The starting design was a 91-residue minibinder that sat against an ASCH domain-containing protein from unclassified Caudoviricetes, mainly through its second helix and its third and fourth strands. All structures and binding outcomes described here were predicted by computer, and none came from an assay.

Target sequence: MQYRTNEYNADLHDKFSALSVNQPFADMISKGIKKIEVRSRATKHRGDILIVSSKKVFDGYEYKDEYRIGVSICRVELYDCKLLKECSEEELSSACLKREDLIKALKSGHYAWFLKNPIPVIEFPVKGQLGIFSLVYDKDFILDYPMSSSFKPIK

Starting design: MDEELILRIVQSFKDGDDSDKEEAVFTEYDLKTREITIRGLSAEEALKLISELKKEGFTVRPRSFRKKGKLIIEARLLKDGKEIAKIRIIF

Predicted complex (target, then binder):
Amino acid sequence: MQYRTNEYNADLHDKFSALSVNQPFADMISKGIKKIEVRSRATKHRGDILIVSSKKVFDGYEYKDEYRIGVSICRVELYDCKLLKECSEEELSSACLKREDLIKALKSGHYAWFLKNPIPVIEFPVKGQLGIFSLVYDKDFILDYPMSSSFKPIK
Amino acid sequence: MDEELILRIVQSFKDGDDSDKEEAVFTEYDLKTREITIRGLSAEEALKLISELKKEGFTVRPRSFRKKGKLIIEARLLKDGKEIAKIRIIF
């Protein structure tokens, strides 16, 4: 049997940019309800990003059995990043934050990372990391991935 | 013959020295239903298994669901449009 090589594995092991998000917000992103992700730092990343759920529920929410935790959730496009204070009221509403959390984020000079075009994926266990990280995944687990889409593995 | 190939590939993920662990990867084959159940794979090993099956010409039709709190990836394995076997990976 032939050993796997880098050439052998390149077509079988795709790498994707991923972002870990606490529930319930990961599910809200997958449903297209949450259209901005609020972070303390800006990002230069643009294009495809795989949303994975962390093992934590966001402060102020109770754990529910229906929350998908520690798994891949959806693919989205990250298409813009700007200061949260520069967002319109409609954009701020789409962060889906409780009022007190939104106020804290505004006071702290947080950023809005703009997300669109969620595509569902097969749930698969994922160990999340801080920030945007590289994740090995299977492109065929992205259920409605169009052939002409700009979404591509980073490898 | 195709079923035998699938089982051989699955068995390769059980292979190792077995020096430190007894049955780190557990497999069960149901002859009646032609279902292969696998426990103990890491997420990375499960991706490798699926990739190796695709390389051998199988079409893999995955779905995921939960049973008793465990995530299960169930994949129908097809060749030439015919389902050869079904693999259930339990995390």

Binder residues A43, A46, L47, L71, I73 and F91 gathered around target F124, while binder I50 and P62 rested on target F141. Polar contacts accompanied this hydrophobic patch: binder K54 paired with target D138 and D140, and binder S64 and R66 engaged target E123. Each mutant was built on the best design so far, termed the baseline, and compared with it.

The first mutant combined A43S and L47A in helix 2, where A43 had touched target F124 and P125, and L47 target F124, V136 and Y137. Our model estimated that the pair diminished binding. S43 kept both partners, but A47 reached only F124, and in the shifted pose binder F91 lost that target residue. Lost leucine packing was a plausible cause, although the edits were not tested separately.

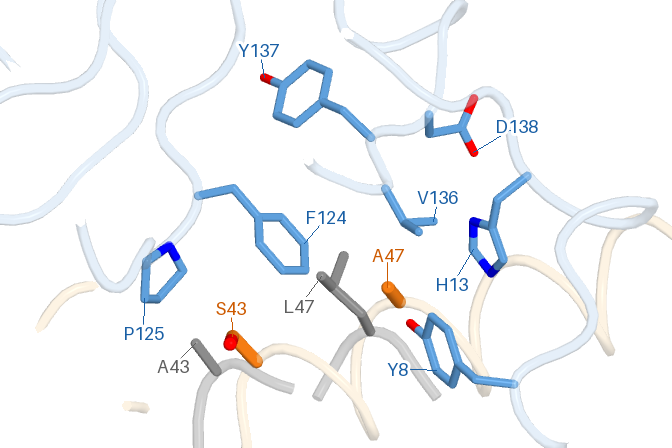
A43S and L47A near target F124, P125, V136 and Y137, with old side chains in gray, new ones in orange and target residues in blue. These views use one predicted model apiece and draw its polar contacts as dashes; only those that persist from model to model count as bonds in the text.

F91L altered the binder's C-terminal residue, which lay against target F124 and P125. Engineered into the baseline, it was predicted to loosen binding. Leucine touched both residues too, but the binder moved and its L47 lost target V136. A flat aromatic ring may have seated this end better.

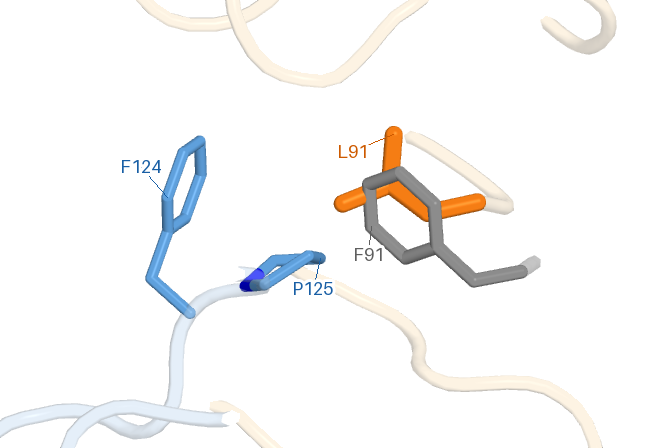
F91L beside target F124 and P125.

L47F put a ring in place of the helix 2 leucine that contacted target F124, V136 and Y137. Its computed effect on binding was negative. The mutant could not be placed reliably on the target, so no contacts were available to explain the loss.

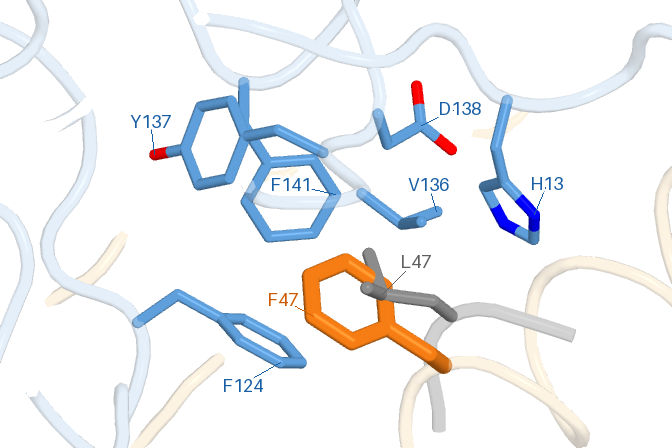
L47F with target H13, F124, V136 and Y137.

S64L replaced a strand 3 serine that lay against target E123 and hydrogen-bonded to its backbone. This mutant was predicted to bind far worse, and its position was uncertain. Leucine has no hydroxyl to make that bond, and its bulk may also have suited a close approach to the backbone poorly.

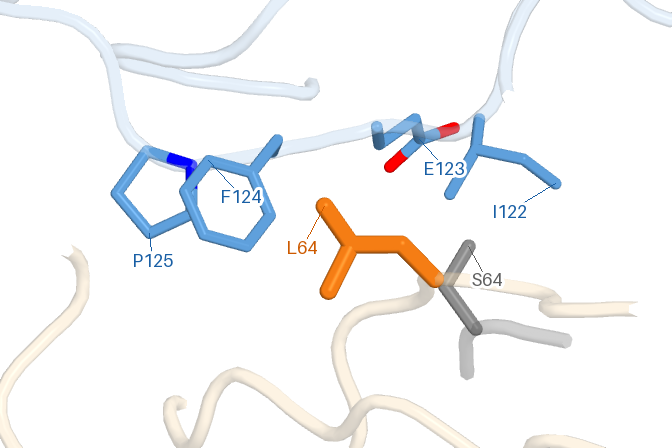
S64L alongside target I122, E123, F124 and P125.

F91Y added a hydroxyl to the terminal ring that rested on target F124 and P125. Our model estimated that binding was essentially unchanged, and the edit was not kept. The pose shifted, with Y91 touching only P125 and binder L71 losing target F124. Retaining an aromatic ring appeared to matter more than its exact contacts.

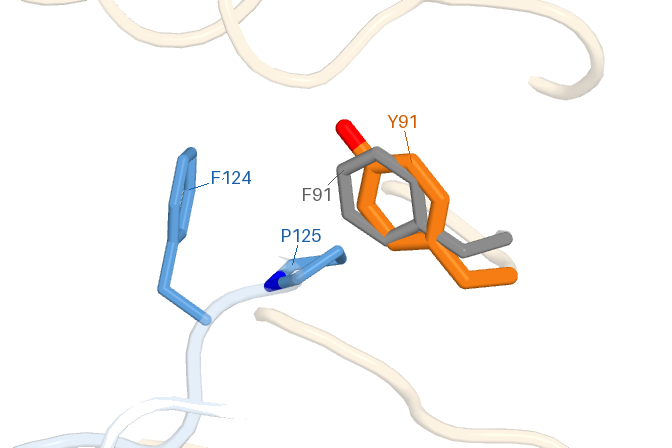
F91Y beside target F124 and P125.

F91V exchanged the same ring on target F124 and P125 for a short, branched side chain. In the baseline background, it greatly loosened predicted binding. No reliable placement emerged, but the series suggested a need for size and aromatic surface, with leucine a partial substitute and valine a poor one.

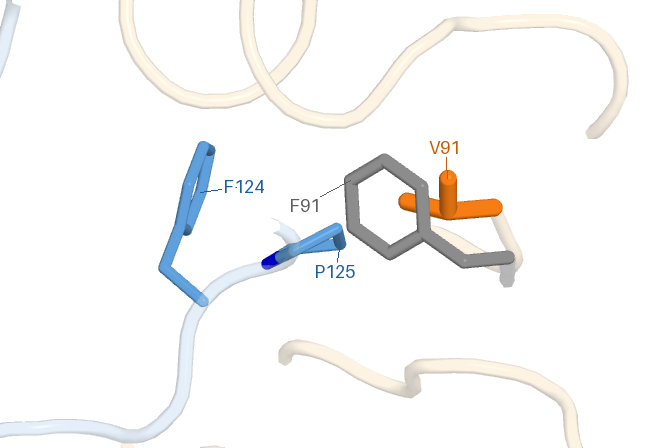
F91V laid onto the earlier design's pose, with target F124 and P125.

S51A and K54I were introduced together in helix 2. S51 had hydrogen-bonded to the backbone of target L12, and K54 had formed salt bridges with target D138 and D140. The modelled effect was strongly negative, and the complex was poorly defined. Removing a positive charge beside two aspartates was a likely cost, but it could not be separated from loss of the serine's bond.

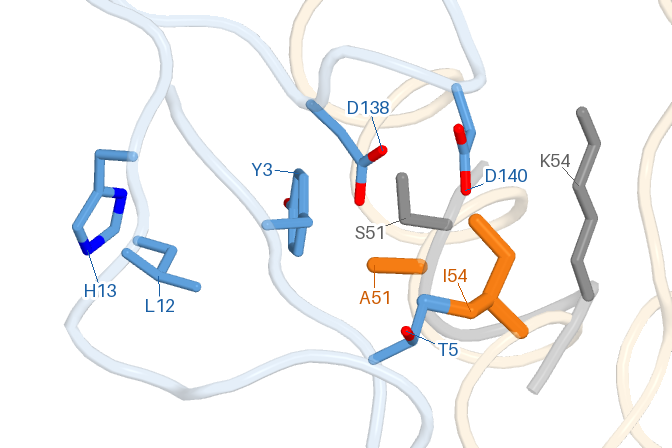
S51A and K54I near target L12, H13, D138 and D140.

The baseline was still the starting design when L47W replaced the leucine against target F124, V136 and Y137. This mutant was predicted to bind better and became the baseline. In an adjusted pose, W47 contacted target H13, F124, Y137, D138 and F141 and hydrogen-bonded to the V136 backbone, while binder I50 gained target F124. The indole offers both a broad surface and an NH donor, which may explain why it helped where phenylalanine had not.

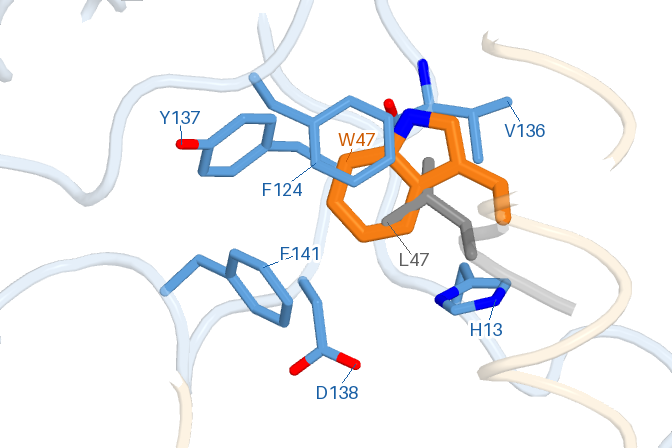
L47W among target H13, F124, V136, Y137, D138 and F141.

P62Y changed a strand 3 proline that sat on target I122 and F141. Our model estimated that it sharply diminished binding. Tyrosine kept those partners, reached target D140 and hydrogen-bonded to target D138, and binder W47 gained packing against target V136. However, binder I50 lost target F124 and F141, suggesting that the larger side chain gained its contacts at the expense of central hydrophobic packing.

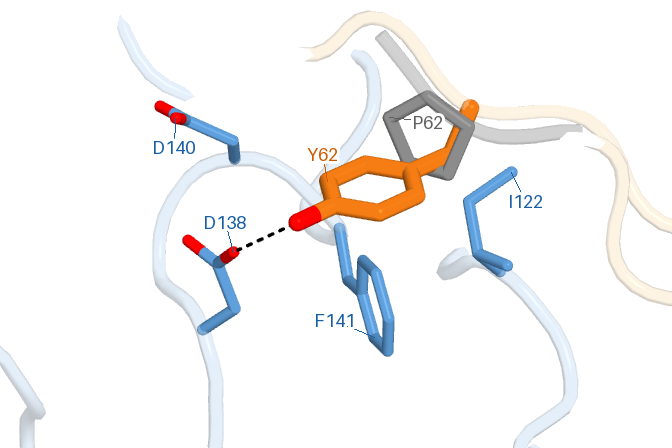
P62Y with target I122, D138, D140 and F141.

R66Y removed the strand 3 arginine that formed a salt bridge with target E123. Engineered into the baseline, it roughly preserved predicted binding and was not carried forward. Y66 leaned on target R68 instead, and binder S64 gained a hydrogen bond to target E123. These contacts may have offset the lost charge pair.

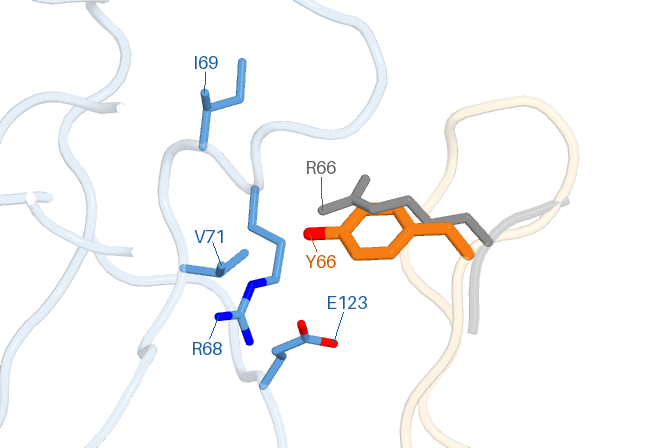
R66Y near target R68 and E123.

The next mutant paired A46S in helix 2 with L71M in strand 4. Both original residues touched target F124, and L71 also met target E123 and P125. The computed effect on binding was negative. S46 stayed on F124, whereas M71 kept only E123 and P125. Either a hydroxyl beside the target's nonpolar ring or the loss of leucine packing could have been responsible.

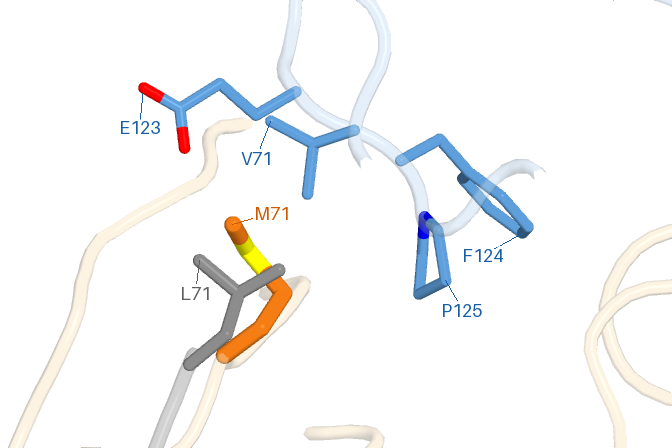
L71M with target V71, E123, F124 and P125.

S51F enlarged a helix 2 serine that, in the current baseline, touched only target H13. The mutant was predicted to bind better and became the baseline, with W47 retained. The pose shifted, and F51 spread across target L12, H13, V136 and D138. Lying one helical turn from W47, the ring probably extended the same packed surface.

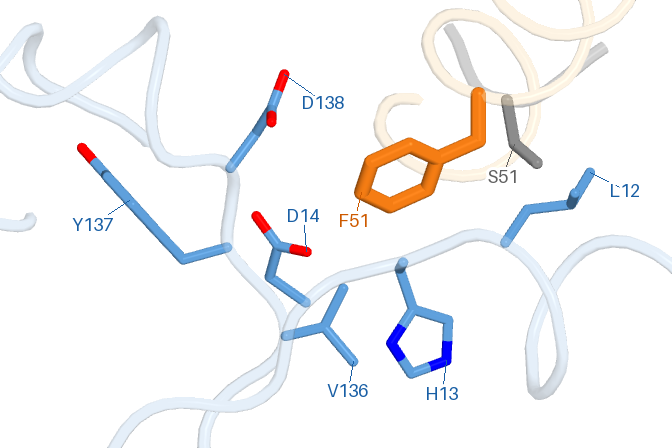
S51F near target L12, H13, V136 and D138.

L5M and I73L changed a helix 1 residue with no persistent target contact and a strand 4 residue on target F124, respectively. Our model estimated little change in binding, and neither edit was kept. M5 remained unengaged, while L73 touched target F141 as well as F124. The added contact brought no evident benefit in this pairing.

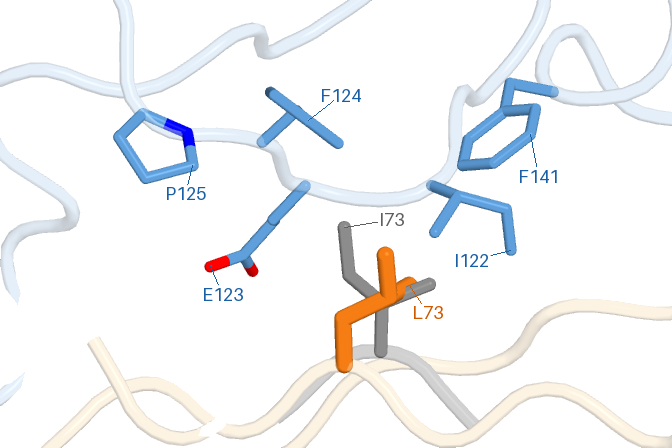
I73L beside target F124 and F141.

I9N placed a polar amide in helix 1, where isoleucine had touched target Y3. It was predicted to leave binding about where it was, so the baseline stood. The binder shifted and N9 made no lasting contact, suggesting that the interaction with Y3 contributed little.

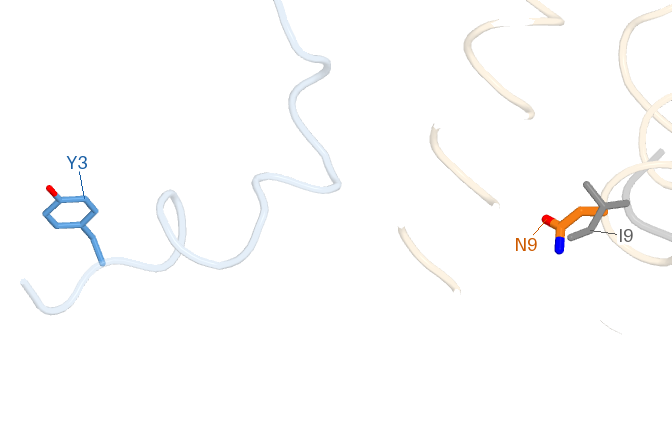
I9N with target Y3.

A24P, at a loop position without a stable target contact, was combined with I73V, which shortened the strand 4 side chain on target F124. The modelled effect was positive, and both edits entered the baseline. The pose shifted, but V73 still touched F124 and P24 gained no partner, so their contacts did not explain the gain. Proline might have stiffened the loop, or valine might have eased the fit.

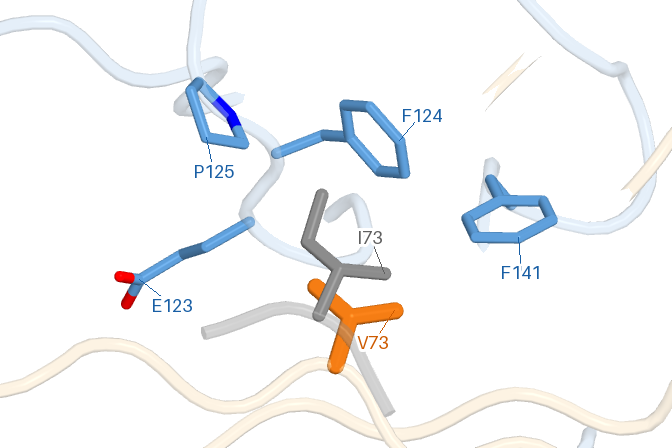
I73V near target E123, F124, P125 and F141.

E52D shortened a helix 2 residue that only grazed target Y8, and the accompanying F65Y altered a strand 3 residue with no consistent target partner. This mutant was predicted to bind about as well as the baseline and was not adopted. Neither new residue engaged the target steadily, and binder A43 lost target F124. Both edited positions appeared peripheral.

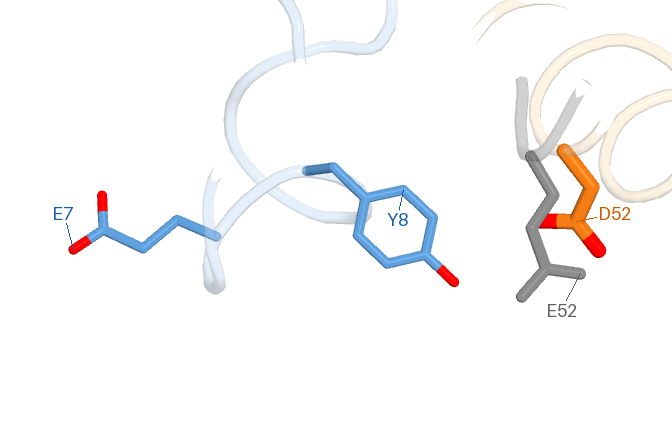
E52D near target E7 and Y8.

The best design overall carried A24P, L47W, S51F and I73V. It was predicted to bind far better than the starting design, and its interface was modelled with confidence.

Final design: MDEELILRIVQSFKDGDDSDKEEPVFTEYDLKTREITIRGLSAEEAWKLIFELKKEGFTVRPRSFRKKGKLIVEARLLKDGKEIAKIRIIF

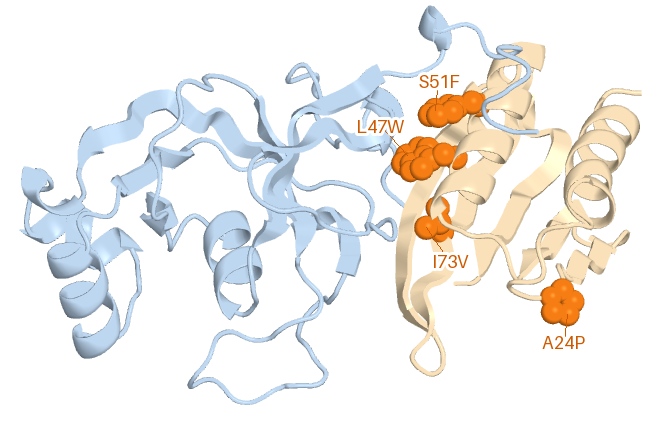
The whole final complex, with the target in pale blue, the binder in pale orange and side chains that differ from the start as orange spheres.

Taken together, the predictions favored close hydrophobic packing around target F124, P125 and F141, supplied by binder A43, A46, I50, P62, L71 and V73, the last tested only alongside P24. In the binder's helix 2, they favored tryptophan at 47, combining broad packing with a hydrogen bond to the target V136 backbone, and phenylalanine at 51, which ultimately covered target Y8, H13, V136 and D138. Binder position 91 fared best with an aromatic ring. The favored polar contacts were a small hydrogen-bonding residue at binder position 64 against the target E123 backbone and, less certainly, a positive charge at 54 facing target D138 and D140, whereas the salt bridge from binder R66 was replaceable.

The predictions argued against phenylalanine at binder position 47, tyrosine at 62, leucine at 64 and smaller aliphatic residues at 91, as well as the pairs A43S with L47A, A46S with L71M, and S51A with K54I. Added bulk appeared most useful where it extended the interface while leaving the packing on target F124 and F141 intact.